The target was CsgB, the minor curli subunit of Escherichia coli.

Target sequence: ADRNRSHWSTSKTPSYTKSVSWQHHQSSFNQAAIIGQAGTNNSAQLRQGGSKLLAVVAQEGSSNRAKIDQTGDYNLAYIDQAGSANDASISQGAYGNTAMIIQKDSGNKANITQYGTQKTAIVVQRQSQMAIRVTQR

Starting nanobody, numbered sequentially along the chain: DVQLVESGGGLVQPGGSLRLSCAASESDLSIFPMAWYRQGPGEQRELVAVITSRDITGYADSVKGRFTISRDNAKNMVYLLMSNLRPEDTAVYYCNRSELGPWGQGTQVTVSS

Predicted complex (target, then binder):
Amino acid sequence: ADRNRSHWSTSKTPSYTKSVSWQHHQSSFNQAAIIGQAGTNNSAQLRQGGSKLLAVVAQEGSSNRAKIDQTGDYNLAYIDQAGSANDASISQGAYGNTAMIIQKDSGNKANITQYGTQKTAIVVQRQSQMAIRVTQR
Amino acid sequence: DVQLVESGGGLVQPGGSLRLSCAASESDLSIFPMAWYRQGPGEQRELVAVITSRDITGYADSVKGRFTISRDNAKNMVYLLMSNLRPEDTAVYYCNRSELGPWGQGTQVTVSS
């Protein structure tokens, strides 16, 4: 029987010391979430509703915000933020999609939304105050 | 397209160790998450270990404490150190940028007395 389980994982690190938190994935996984945070006031919000989903968030620095919302099957989402006040959001549905947002420096904003199947989107922002929205149907 | 080449597999006795290597041609791996997968005889490919660009790692429960994923960005390499190997670790091992395909040829690890 198919059993969908939504996971909400919110992590906030208010100290100035490096910290890392992990959520272990299951073997032959339905859903796996890995969150690593170092620095202060970083925030990650993950929702996974479906099968064979992998979500990875790595945050280093301060006040970075990451949000991943996955439904469907065989979707992979990766957010890597190194800097301050970066904002990343990934929303995936359907089947076989890959989304990656890599942000360095400060004040960057990226939003990836994947409605279709077997889509790939990779956003790399290496300067400050860059903004992009990617929608794939 | 990135070509990924896995190496370092072989035949080893239970309890032994191997270090697998993953090299990329024509592409810089350093900004991407990297992962090792394995596929045993008659089995689906399963995720074994993940490493982020910030060296944050994760492992499948079946290998945690025995396997270590690492990367050397100066050499554009990713590694999987496997210790205390067991017969159930027998599989073809693949590395990938945590994306669905294309897959390399993989490297065979056989754990048998």

Every structure and binding outcome here was predicted, and none was measured.

We began with R54W, in the binder's CDR2, where Arg54 formed a salt bridge with target Asp80 and lay against Ala82. Relative to the starting design, our first incumbent, this greatly weakened the predicted association. No reliable pose emerged, but a bulky, neutral tryptophan was probably a poor partner for that carboxylate.

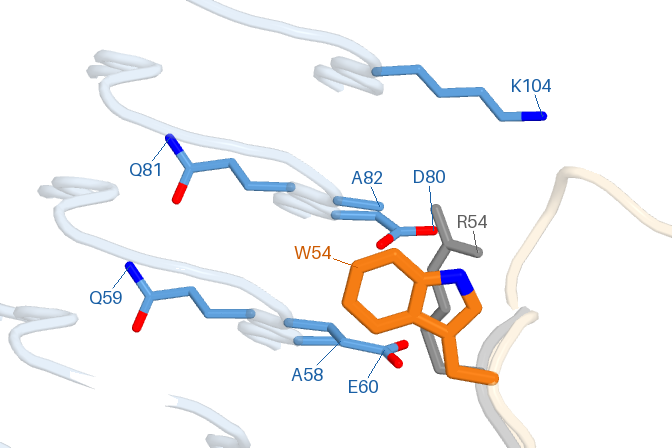
R54W laid onto the earlier pose near target Asp80 and Ala82, with the old side chain gray, the new one orange and target residues blue. The close-ups each come from a single predicted structure, whose polar contacts are dashed; a bond that most other predictions lack is treated as absent in the text.

The second round paired F32Y with R54Q. Phe32, in CDR1, rested on target Met100 and Ile122, and Arg54 held its salt bridge. The predicted result was rough parity with the incumbent, which stayed. In a shifted pose, Tyr32 met target Ile102 and Gln54 hydrogen-bonded to Asp80, suggesting that a neutral donor could stand in for the charge.

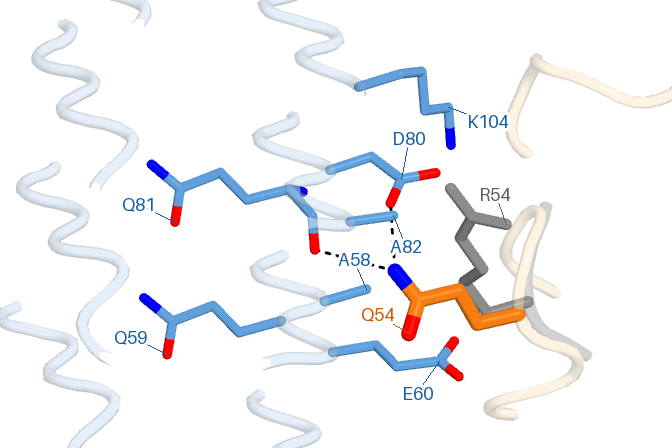
R54Q beside target Glu60, Asp80 and Ala82.

Next, F32Y came with E99W. Phe32 lay on target Met100 and Ile122, while Glu99, in CDR3, only grazed Leu76. The prediction was a gain of affinity, and this became the incumbent. The binder repositioned, with Tyr32 on target Met100 and Trp99 against Lys52 and Tyr74, hydrogen-bonding to the Lys52 backbone. Tryptophan's broad ring and donor nitrogen plausibly helped, though neither change was tested alone.

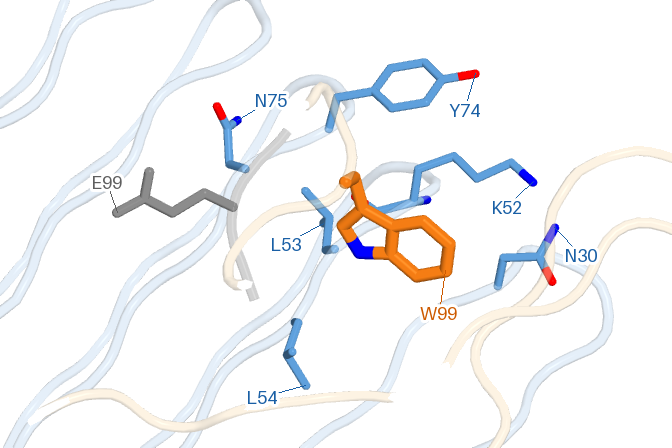
E99W near target Lys52 and Tyr74, with the old binder laid onto the new pose.

Round four combined G58Y, S98G and W99F. Gly58, in CDR2, skimmed target Trp22 and Ile34, Ser98 brushed Leu76 and Thr98, and Trp99 held Lys52 and Tyr74. So changed, the binder was expected to bind less strongly. The pose moved: Tyr58 reached target Ile34, Gly98 touched little, and Phe99 settled on Leu54 and Leu76. Losing tryptophan's hydrogen bond may have contributed.

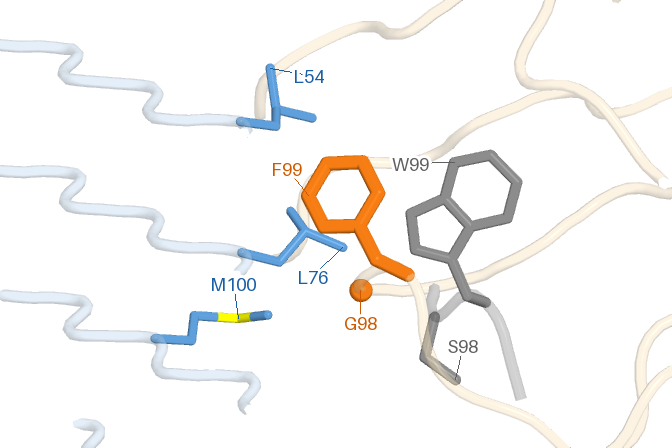
W99F and S98G near target Leu54, Leu76 and Met100, with the old binder laid onto the new pose.

Then came D55E, S98H and L100I. Asp55, in CDR2, had no lasting partner; in CDR3, Ser98 brushed target Leu76 and Thr98, and Leu100 lay on Tyr74 and Gly96. Grafting these onto the incumbent left its modelled grip about the same, so we kept none. His98 leaned on target Leu76 and hydrogen-bonded to Thr98, Ile100 retained only Gly96, and Glu55 stayed free. Gains and losses perhaps cancelled.

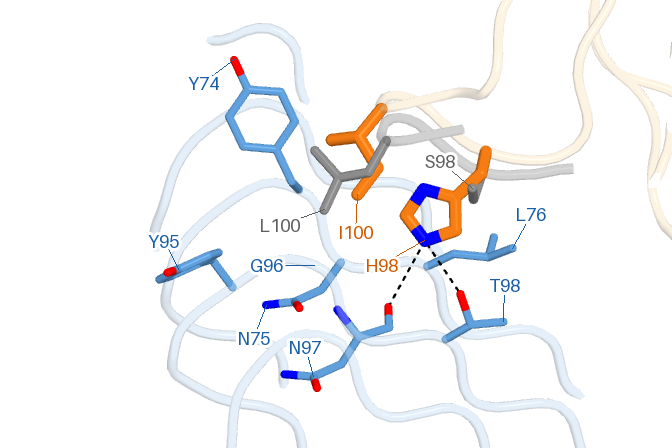
S98H and L100I near target Tyr74, Leu76, Gly96 and Thr98.

Round six brought P33M, Y59T and W99S. Pro33, in CDR1, sat on target Tyr78, Tyr59 in CDR2 had no regular contact, and Trp99 held Lys52 and Tyr74. Together they weakened the predicted association. Met33 added target Val56 and Leu76, and Thr59 made backbone hydrogen bonds with Val20 and Trp22, but Ser99 hardly reached anything. The missing ring probably outweighed those additions.

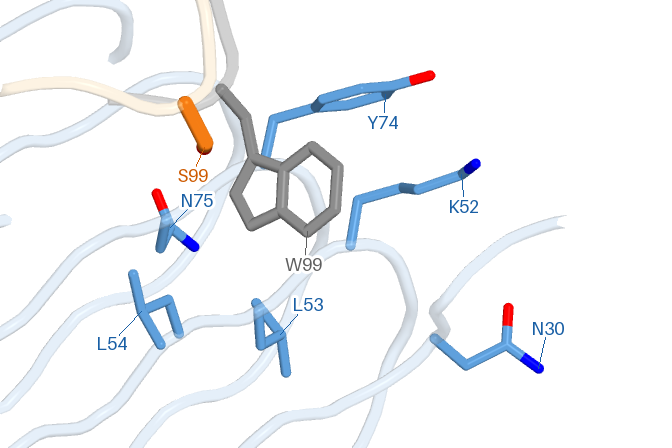
W99S near target Lys52 and Tyr74.

Round seven was G58F alone, at the glycine that skimmed target Trp22 and Ile34. The computed result was a large gain in binding, giving us a new incumbent. Phe58 spread across target Val20, Ile34, Ile35 and Gly36. The ring apparently buried a hydrophobic patch of strand that glycine had left uncovered.

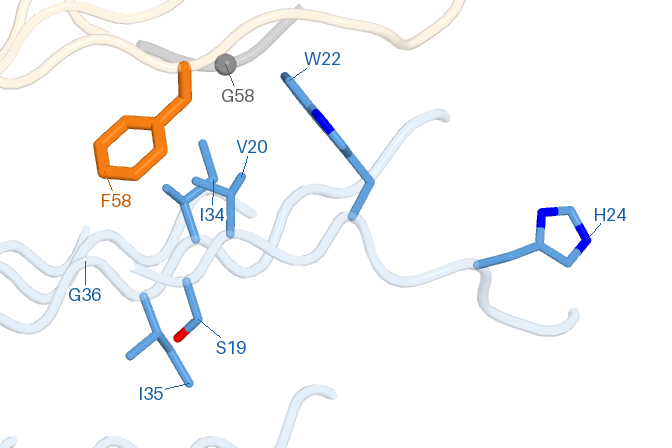
G58F over target Val20, Ile34, Ile35 and Gly36.

We turned to L100R, replacing the leucine on target Tyr74 and Gly96. The prediction was essentially no change in affinity, and the incumbent remained. Arg100 lay on target Gly96 and hydrogen-bonded to its backbone but gave up Tyr74, seemingly an even trade.

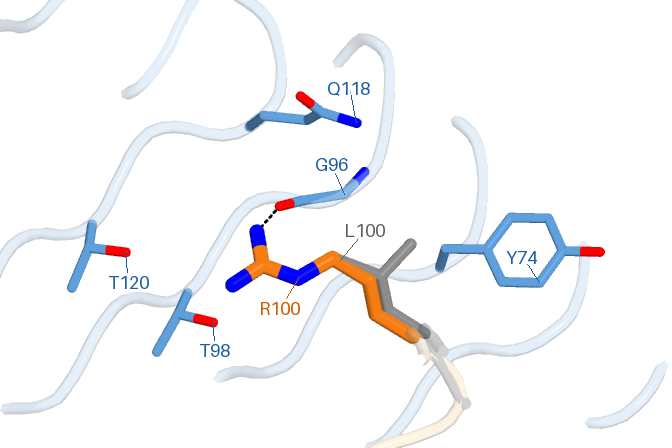
L100R near target Tyr74 and Gly96.

Round nine was I56L, in CDR2, where Ile56 only just reached target Ala58. This binder was expected to bind about as strongly, and we set it aside. Leu56 made the same faint contact, so the isomers looked interchangeable here, despite new contacts from binder Phe58 and Trp99.

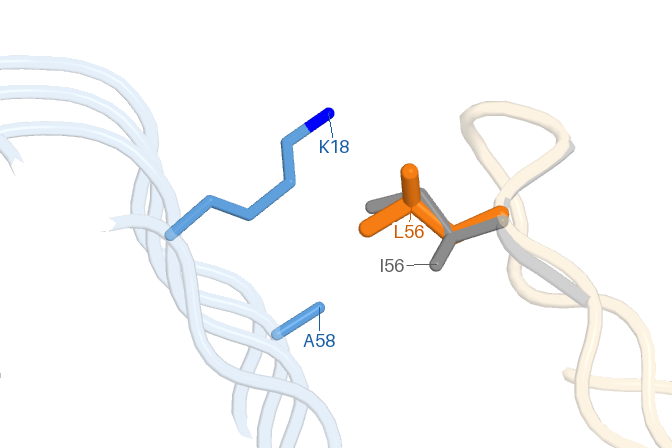
I56L near target Lys18 and Ala58.

In round ten, I31K replaced the CDR1 isoleucine lying on target Met100 and Ile102. It sharply loosened the modelled grip. Lys31 left target Ile102 and scarcely met Met100. That nonpolar patch presumably suited a branched hydrocarbon much better than a charge that prefers water.

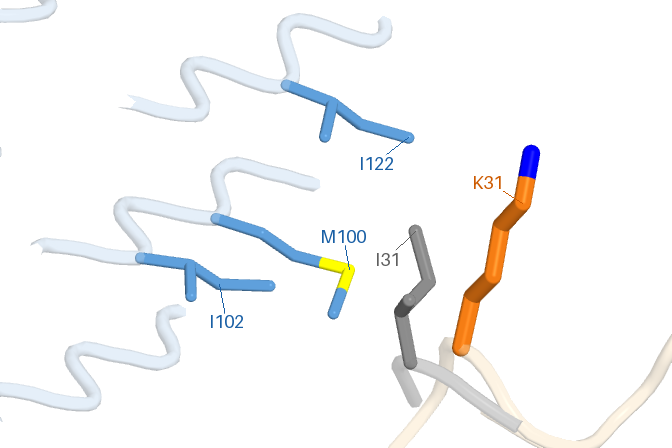
I31K beside target Met100, Ile102 and Ile122.

Round eleven made S53R, T57R and F58V, all in CDR2. Ser53 hydrogen-bonded to target Tyr78 and Asp80, Thr57 grazed Lys18, and Phe58 covered the patch around Ile34. The predicted association became far weaker. In a shifted pose, Arg53 formed a salt bridge with target Asp80 but left Tyr78 and approached the positive Lys104. Arg57 found no stable partner, and Val58 kept only Ile34. Repulsion and reduced burial could both have mattered.

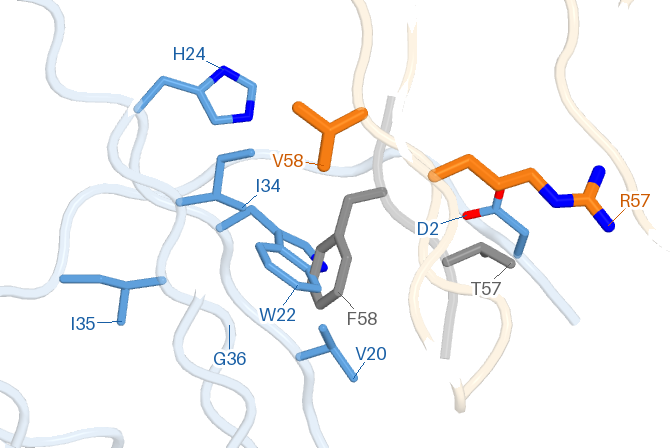
F58V and T57R, with target Val20, Trp22, Ile34 and Gly36.

Next was S53D alone, at the serine bonded to target Tyr78 and Asp80. The computed result was a loss of binding relative to the incumbent. Asp53 kept target Tyr78 but lost the bond to Asp80, and the two neighboring carboxylates probably repelled each other.

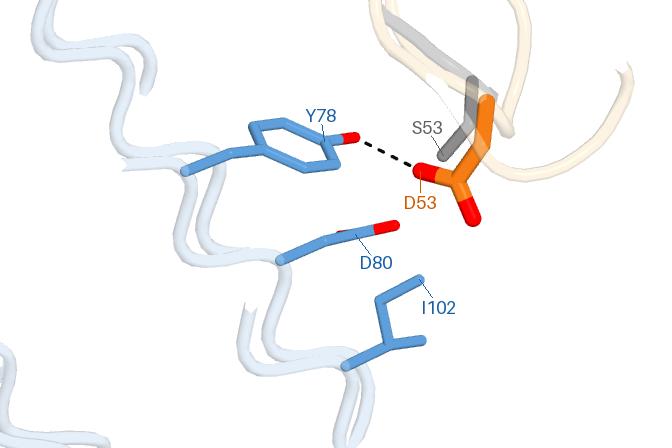
S53D beside target Tyr78 and Asp80.

Round thirteen joined I31K, at the contact with target Met100 and Ile102, to F58Y, at the patch around Ile34. The prediction was a large loss of affinity, with no trustworthy pose. Since I31K had done comparable damage alone, we could say little about the tyrosine.

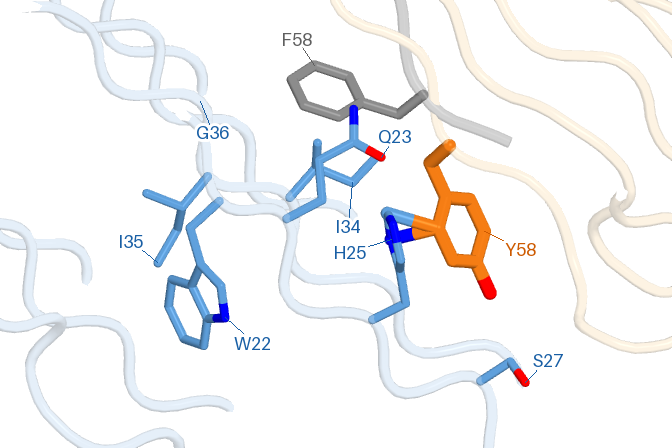
F58Y with target Trp22, Ile34, Ile35 and Gly36.

F58L followed, replacing the ring on target Val20, Ile34, Ile35 and Gly36. With this change, the binder was expected to bind far less strongly. Leu58 kept only target Ile34, and the pose shifted, pulling framework Leu47 off target Trp22. Hydrophobicity alone seemed insufficient without the ring's flat breadth.

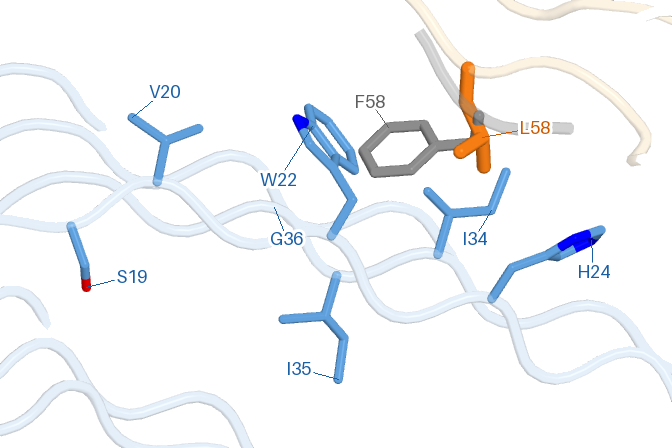
F58L over target Val20, Ile34, Ile35 and Gly36.

Round fifteen combined I56L, S98G and L100R. Ile56 grazed target Ala58, Ser98 now rested on Leu76, and Leu100 lay on Tyr74 and Gly96. Grafting these on improved the modelled grip, and the variant became the incumbent. Leu56 settled against target Tyr16, Lys18 and Gly36, while Gly98 touched little. Arg100 hydrogen-bonded to the target's Gly96 backbone and Thr120, and leaned on Gln118. I56L and L100R had each been neutral, so glycine may have let the binder reseat, but S98G was never isolated.

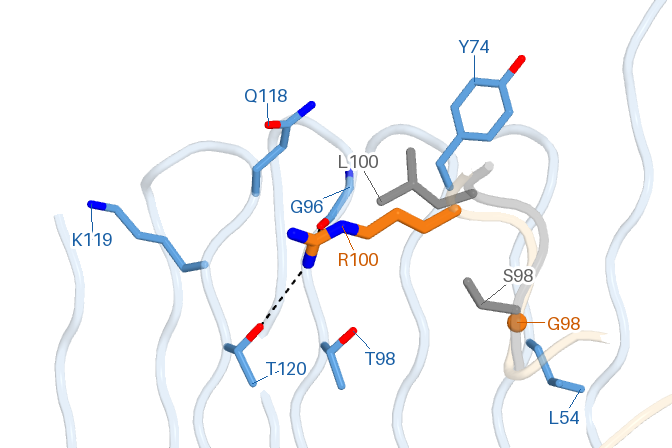
L100R and S98G near target Gly96, Gln118 and Thr120.

Then we had S53N, F58S and R100N. Ser53 bonded to target Tyr78 and Asp80, Phe58 covered Lys18, Val20, Ile34 and Ile35, and Arg100 spanned Gly96, Gln118 and Thr120. The predicted association weakened greatly. Asn53 kept both partners, but Ser58 met only target Trp22 and Ile34, and Asn100 only Gly96. Given F58L, the lost ring was the likeliest cause.

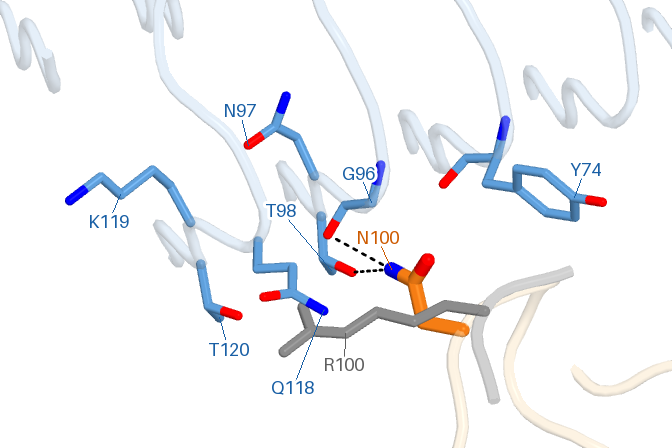
R100N near target Gly96, Gln118 and Thr120.

Round seventeen made L56R, W99F and R100L. Leu56 lay on target Tyr16, Lys18 and Gly36, Trp99 on Asn30, Lys52, Leu53 and Tyr74, and Arg100 reached from Gly96 to Thr120. The computed result was a large loss of binding. The pose shifted, Arg56 hydrogen-bonded to the target's Gln59 backbone, Phe99 moved to Leu54, Val56 and Leu76, and Leu100 had no lasting contact. Giving up several anchors at once probably unseated the binder.

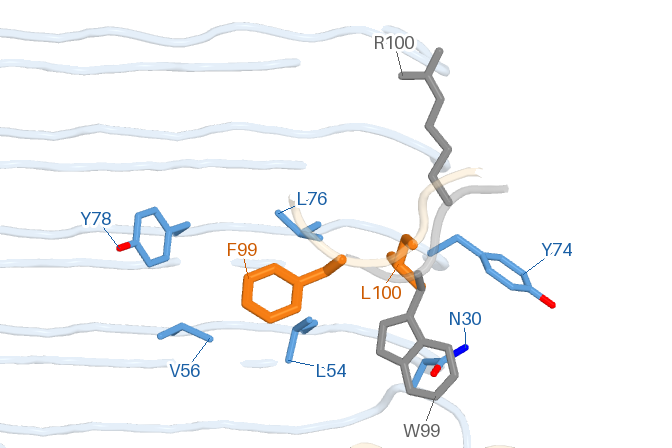
W99F and R100L near target Leu54, Val56, Tyr74 and Leu76, with the old binder laid onto the new pose.

The best design was therefore that of round fifteen, carrying F32Y, I56L, G58F, S98G, E99W and L100R. It had a confidently modelled interface and was predicted to bind far better than the start.

Final sequence: DVQLVESGGGLVQPGGSLRLSCAASESDLSIYPMAWYRQGPGEQRELVAVITSRDLTFYADSVKGRFTISRDNAKNMVYLLMSNLRPEDTAVYYCNRGWRGPWGQGTQVTVSS

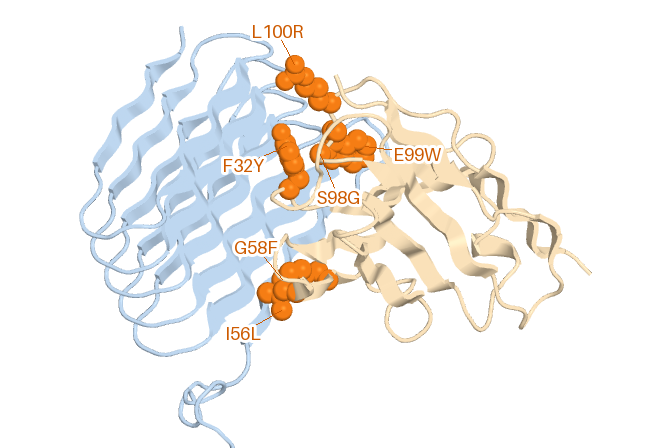
The final complex, with the target pale blue, the binder pale orange and the side chains that differ from the start as orange spheres.

So what did this target want? The predictions most clearly favored hydrophobic cover for its strands: phenylalanine at binder position 58, over target Val20, Ile34 and Ile35, and isoleucine at 31, on Met100 and Ile102. They also favored tryptophan at 99, against target Lys52 and Tyr74, though it never changed alone. Around target Tyr78 and Asp80 they favored hydrogen-bond donors, a small serine at 53 and arginine at 54, where glutamine also seemed tolerable. Leu56, Gly98 and Arg100 in the binder showed a benefit only as a set. The predictions argued against lysine at 31, a negative charge at 53, tryptophan at 54, and smaller replacements for the rings at 58 and 99.